Scientist: What is the target, and where does the minibinder sit?

Colleague: It is a KTSC domain-containing protein from a Saprospiraceae bacterium. The binder's first and third helices lie against a site made mostly of strands. All structures and binding changes here are computed by a prediction model, not measured.

Scientist: The target sequence is MKKKSSTTKSKNGLQLEHESSKGSCGAVFSGVKISRLRIYNDGRVFAYKFPGANQNYIGATTDANIIKALFLARDNERMVTGYTDDSCRITFLDY

Our first template, the design to beat, is NRDELIKEMNKFFKKLKKKLKKGKITYKEAAKKLRKFLKKIKDETLKTMMKHVFEYKFGKYKNQQ

Here is the predicted structure of the unmutated complex.
Amino acid sequence: MKKKSSTTKSKNGLQLEHESSKGSCGAVFSGVKISRLRIYNDGRVFAYKFPGANQNYIGATTDANIIKALFLARDNERMVTGYTDDSCRITFLDY
Amino acid sequence: NRDELIKEMNKFFKKLKKKLKKGKITYKEAAKKLRKFLKKIKDETLKTMMKHVFEYKFGKYKNQQ
Repeated sequence: MKKKSSTTKSKNGLQLEHESSKGSCGAVFSGVKISRLRIYNDGRVFAYKFPGANQNYIGATTDANIIKALFLARDNERMVTGYTDDSCRITFLDY
Repeated sequence: NRDELIKEMNKFFKKLKKKLKKGKITYKEAAKKLRKFLKKIKDETLKTMMKHVFEYKFGKYKNQQ
């Protein structure tokens, strides 16, 4: 089995990528609904699209405004548009 | 088709990344290609996002001579 740590860690050194994020990072996304938000006590929030399995990872952030928008979008079942950089950091979100 | 447009956007940025990294185009030339691409997009959110992505990914080339 080939294992790749193919993503550069974020500027803050926090791990934002997990094993099932292949092909989704460093890209624009649109028309997705958030199924899950996973919160860590270090301030990271990880976002997943439907159906919510690990292969449906969107990206992660520690930015308070993007986190607020993620929760609002999920609670209101809104489709989101955005961008993740090569480290899977969500840098833009429209909800 | 929205899905096809999103794929086209991602392909566009990949091409620009390669050309800028190899020095085949300048930042100004890349910005011109972006403006041309944006003409076919009517969705203002998608336009705003593409402008953000362009500056985020390629802003480092702006002042290279």

Binder I6, in helix 1, touches target S30, and T48, in helix 3, touches target F92. Would ordering I6H/T48Y give me a better binder?

Colleague: No, a worse one is predicted, with no reliable placement. The larger rings may crowd the interface.

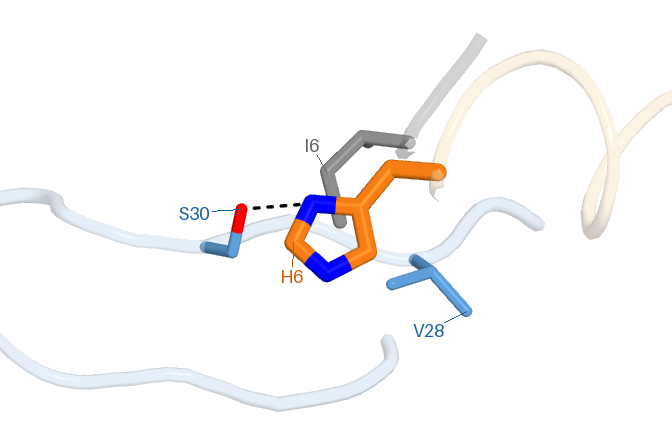
I6H beside target V28 and S30, with the old side chain gray, the new orange and target residues blue. Each close-up shows one of several predicted models, with close polar atoms joined by dashes; the text counts only contacts that most of the models share.

Scientist: Helix 1's K18 has no steady contact, while helix 3's V53 meets target Y83. With only K18R/V53A changed, would binding stay the same?

Colleague: No, predicted binding falls sharply, and the pose is uncertain. Alanine may leave a gap against Y83 in this template.

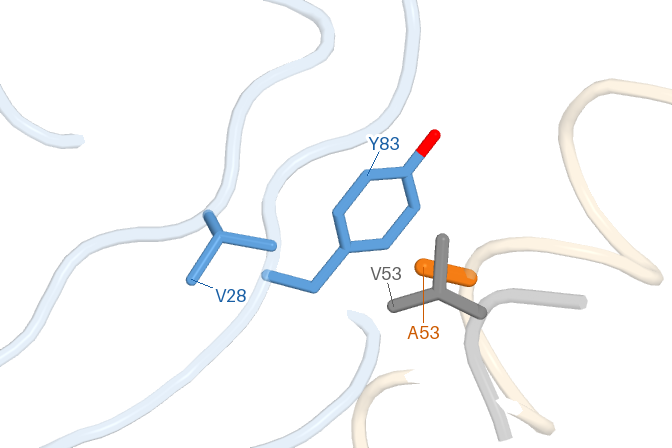
V53A beside target V28 and Y83.

Scientist: Helix 3's T45 hydrogen-bonds to target D94. Would T45S/V53A, again trimming the valine against Y83, hold on more firmly?

Colleague: No, far less firmly, the model says, and it finds no convincing arrangement. The shared V53A is suspect, though neither candidate isolates it.

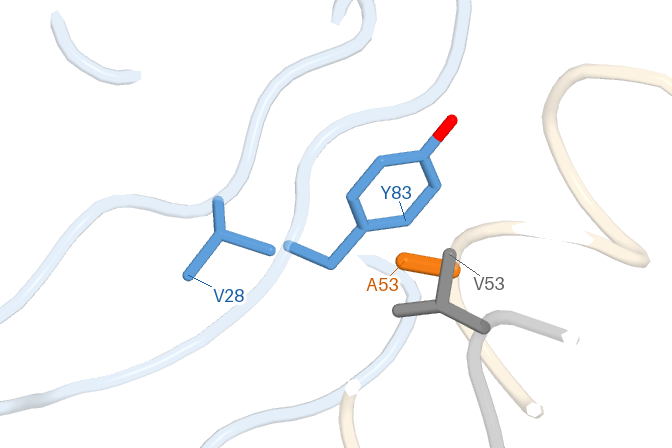
V53A with target V28 and Y83.

Scientist: Helix 3's Y56 lies against target Y83, D85 and T91, hydrogen-bonding to D85. Tighter or looser after I6R/Y56Q, which also replaces the isoleucine beside S30?

Colleague: Looser, by prediction, with contacts unresolved. Glutamine probably cannot replace the ring's broad surface, though arginine may contribute.

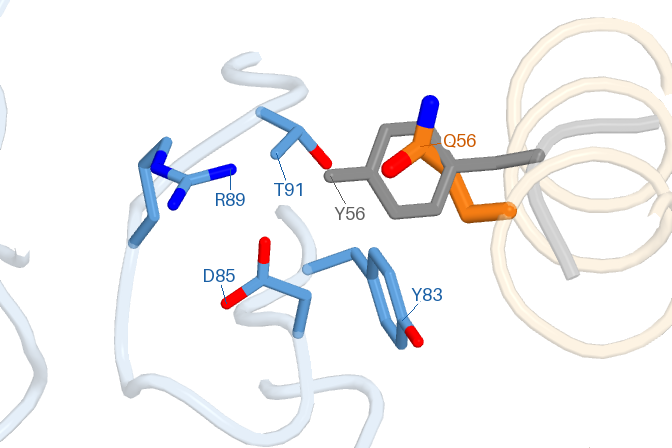
Y56Q near target Y83, D85, R89 and T91.

Scientist: I6W/M9A replaces that isoleucine and helix 1's M9, which grazes target V28. Would dropping this candidate mean missing a better binder?

Colleague: No, drop it; predicted binding declines steeply. No dependable pose emerges, and tryptophan may be too bulky here.

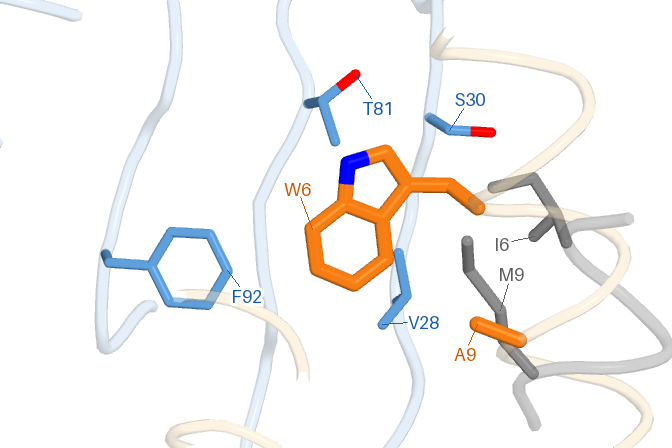
I6W/M9A near target V28, S30, T81 and F92.

Scientist: Helix 3's M49 contacts target V28, T81, G82 and F92. Binder I6 meets S30, while L38 in helix 2 and N63 in a loop lack steady contacts. Would ordering I6V/L38E/M49A/N63G improve my binder?

Colleague: Yes, it is predicted to bind better and becomes the template. V6 meets target V28, A49 keeps only F92, and binder H52 gains target Y83. E38 and G63 remain unengaged. Smaller side chains may let the helices settle closer, but no single mutation can take credit.

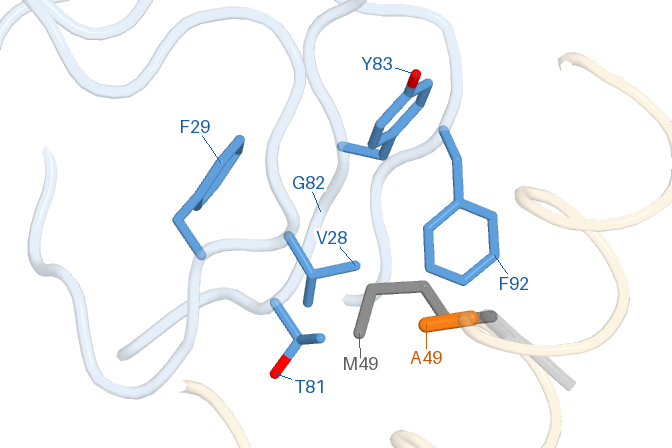
M49A among target V28, T81, G82 and F92.

Scientist: V6F/A49T/Y56F/K57A changes the residues meeting target V28, F92 and D85, plus helix 3's K57, against target Y83. Would binding remain the same?

Colleague: No, modelled binding drops greatly, leaving no trustworthy pose. Added bulk may obstruct the fit, and phenylalanine lacks the hydroxyl that bonds to D85.

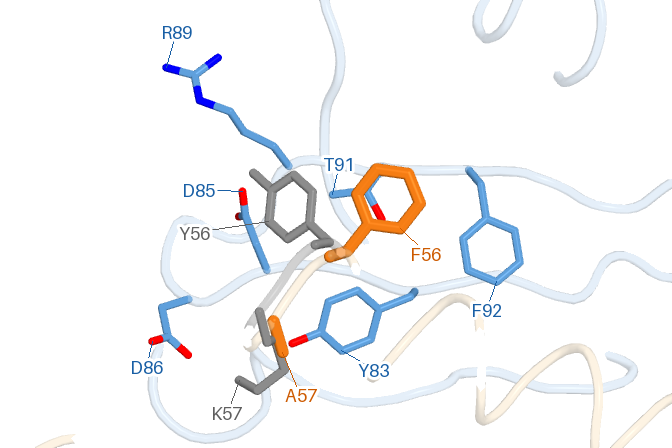
Y56F/K57A near target Y83, D85, D86 and T91.

Scientist: Helix 1's N10 touches target A27 and V28, hydrogen-bonding to V28's backbone, while Y56 bonds to D85. Would N10L/Y56E grip more firmly?

Colleague: No, a far weaker grip is expected, with placement unclear. Leucine's side chain cannot hydrogen-bond, and glutamate may repel D85.

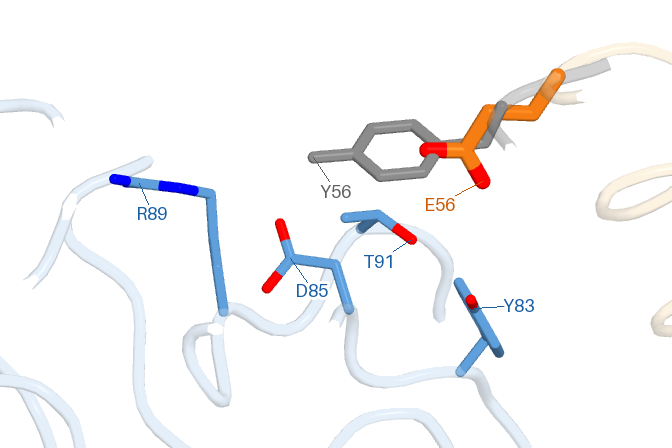
Y56E near target Y83, D85, R89 and T91.

Scientist: Binder T45 now touches target T81 and D94, and V53 still meets Y83. Tighter or looser after T45S/V53A on this template?

Colleague: Tighter, by prediction, so both carry forward. Those contacts persist, and S45 hydrogen-bonds to D94. Binder K57 bonds to target G26's backbone, helix 1's R2 trades a T81 bond for packing against S30, and V6 eases off V28. This same pair fares badly on the starting design; perhaps the intervening mutations reseat helix 3 so that alanine suffices.

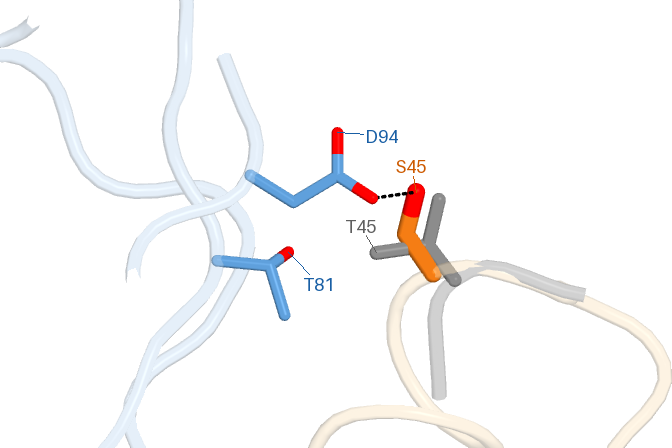
T45S beside target T81 and D94.

Scientist: Helix 3's L46 brushes target V28, S30 and T81, and A53 meets Y83. Would skipping L46F/A53G cost me a better binder?

Colleague: No, predicted binding is much weaker. F46 rests against V28, and binder R2 and A49 gain contacts, but G53 scarcely reaches Y83. Y56 loses D85, and K57 loses Y83. The added ring may tilt the helix, or glycine may loosen it.

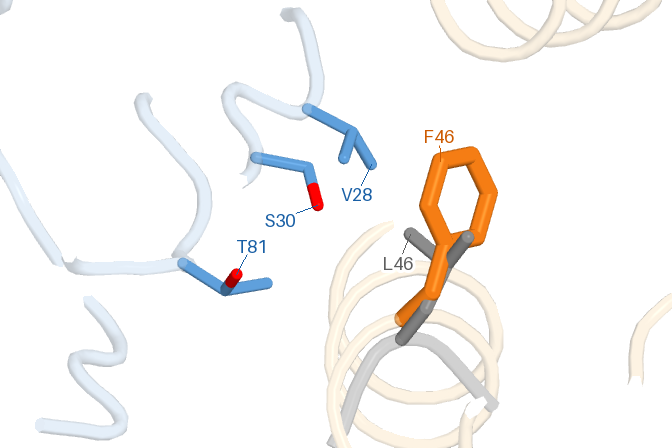
L46F beside target V28, S30 and T81.

Scientist: Binder R2 hydrogen-bonds to S30, V6 grazes V28 and S30, and A49 touches F92. Helix 1's K17 forms a salt bridge with target D86. Would ordering R2A/V6T/K17M/A49E get me something better?

Colleague: No, the prediction is far worse, without a credible pose. The salt bridge becomes impossible, and glutamate probably suits the largely nonpolar patch around F92 poorly.

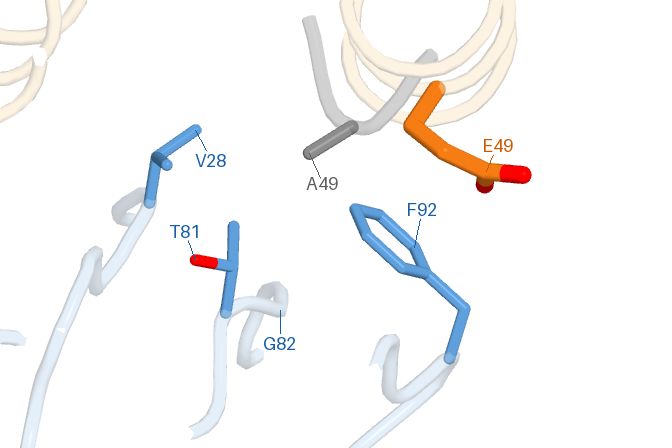
A49E among target V28, T81, G82 and F92.

Scientist: Helix 3's H52 contacts target Y83, T91 and F92, hydrogen-bonding to T91. With R2N/H52V, also replacing the arginine bonded to S30, would binding hold steady?

Colleague: No, computed binding decreases sharply. N2 still bonds to S30, and V52 keeps both rings but loses T91. Binder N10's backbone bond and K17's salt bridge also disappear, suggesting that the whole binder shifts.

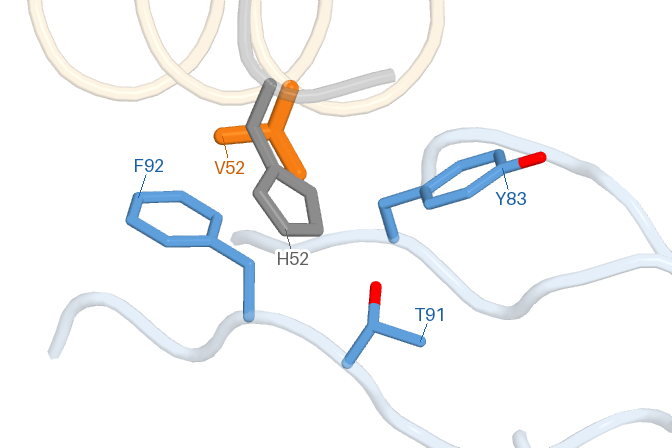
H52V beside target Y83, T91 and F92.

Scientist: R2M/V6A/A53E/Y56L alters the residues facing target S30, V28, Y83 and D85. Would it hold more firmly?

Colleague: No, much less firmly in the model, which cannot place it reliably. Leucine cannot supply tyrosine's hydrogen bond, and glutamate may crowd Y83.

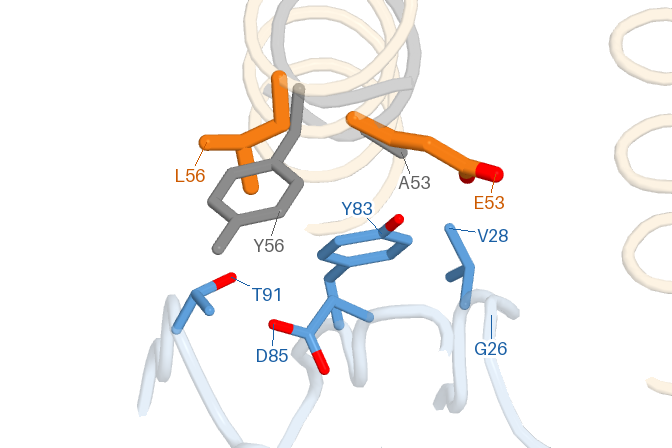
Y56L/A53E near target G26, V28, Y83, D85 and T91.

Scientist: Helix 2's R35 has no lasting target contact, and T48 touches F92. Tighter or looser after R35K/T48S?

Colleague: Tighter is the prediction, making this the template. S48 still touches F92 and K35 stays unengaged, so the contacts don't explain the gain.

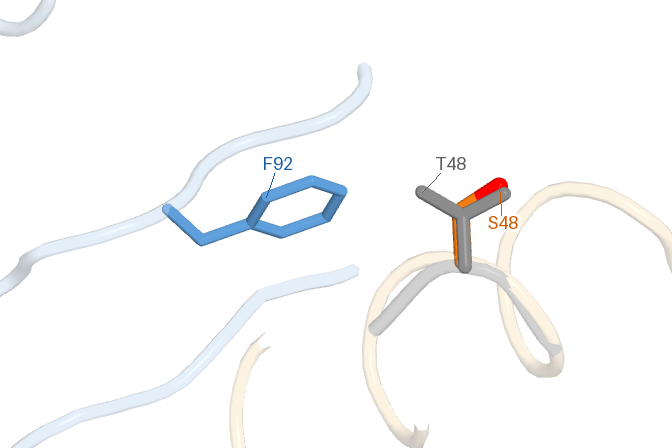
T48S beside target F92.

Scientist: Binder S45 bonds to D94, L46 skims the target, A49 meets G82 and F92, and K57 contacts G26 and Y83. I'm tempted to drop S45R/L46R/A49R/K57E. Would I miss a better binder?

Colleague: No, expected binding falls steeply, with no clear pose. Three long, charged arginines probably cannot fit against the strands.

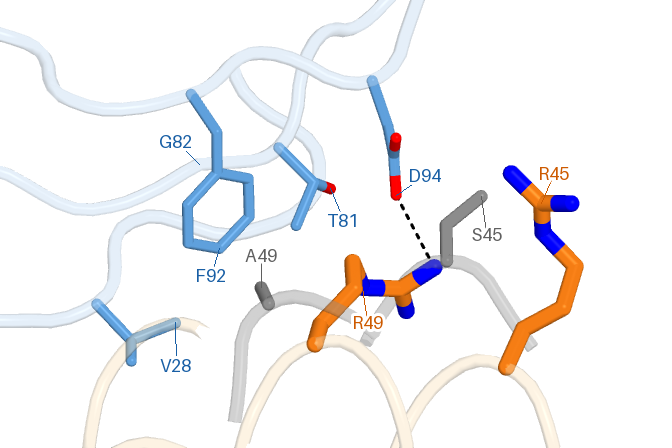
A49R/S45R near target V28, T81, G82, F92 and D94.

Scientist: Binder M9 now rests against target V28, while loop residue I41 has no steady contact. Would ordering M9H/I41V give me a better binder?

Colleague: Yes, a better one is predicted, and both mutations stay. H9 keeps V28, and V41 remains unengaged. Binder F13 gains target Y83 and A49 gains V28, although R2 loses its S30 hydrogen bond and K57 leaves G26 and Y83. The new packing may outweigh those losses.

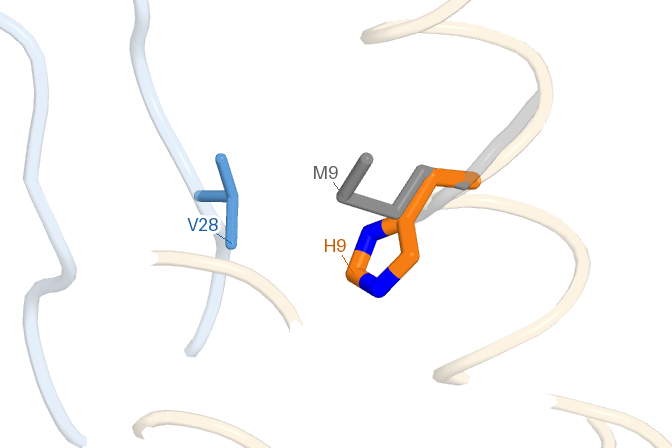
M9H beside target V28.

Scientist: Which design comes out best overall?

Colleague: That one, carrying I6V/M9H/R35K/L38E/I41V/T45S/T48S/M49A/V53A/N63G. It has a confidently modelled interface and is predicted to bind far better than the start. Its sequence is NRDELVKEHNKFFKKLKKKLKKGKITYKEAAKKLKKFEKKVKDESLKSAMKHAFEYKFGKYKGQQ

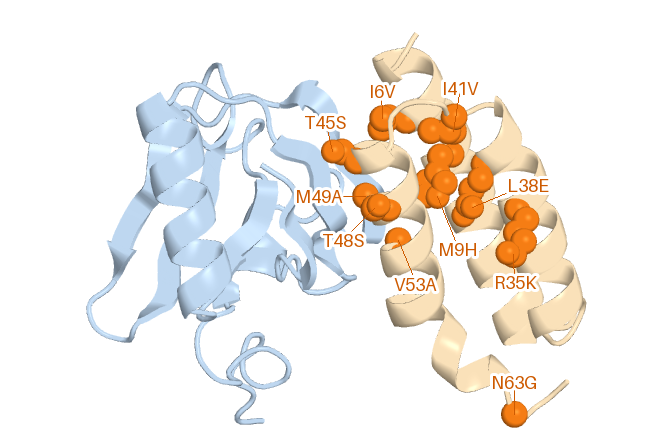
The final complex, target pale blue and binder pale orange, with side chains that differ from the start as orange spheres.

Scientist: So what does this target want from a binder?

Colleague: The predictions favor small side chains along helix 3: S45 bonding to target D94, A49 against V28, G82 and F92, and A53 against Y83. Context matters, since T45S/V53A helps only after the set containing M49A.

They also favor rings that can hydrogen-bond, with binder H52 reaching target T91 and Y56 reaching D85. On helix 1, H9 and F13 cover target V28 and Y83, while N10's amide bonds to V28's backbone. Binder K17 and K57 supply positive charge for target D86.

They disfavor bulk at binder positions 6 and 46, charge at 49, glycine or glutamate at 53, and replacing N10, H52 or Y56, though each warning comes from combined mutations.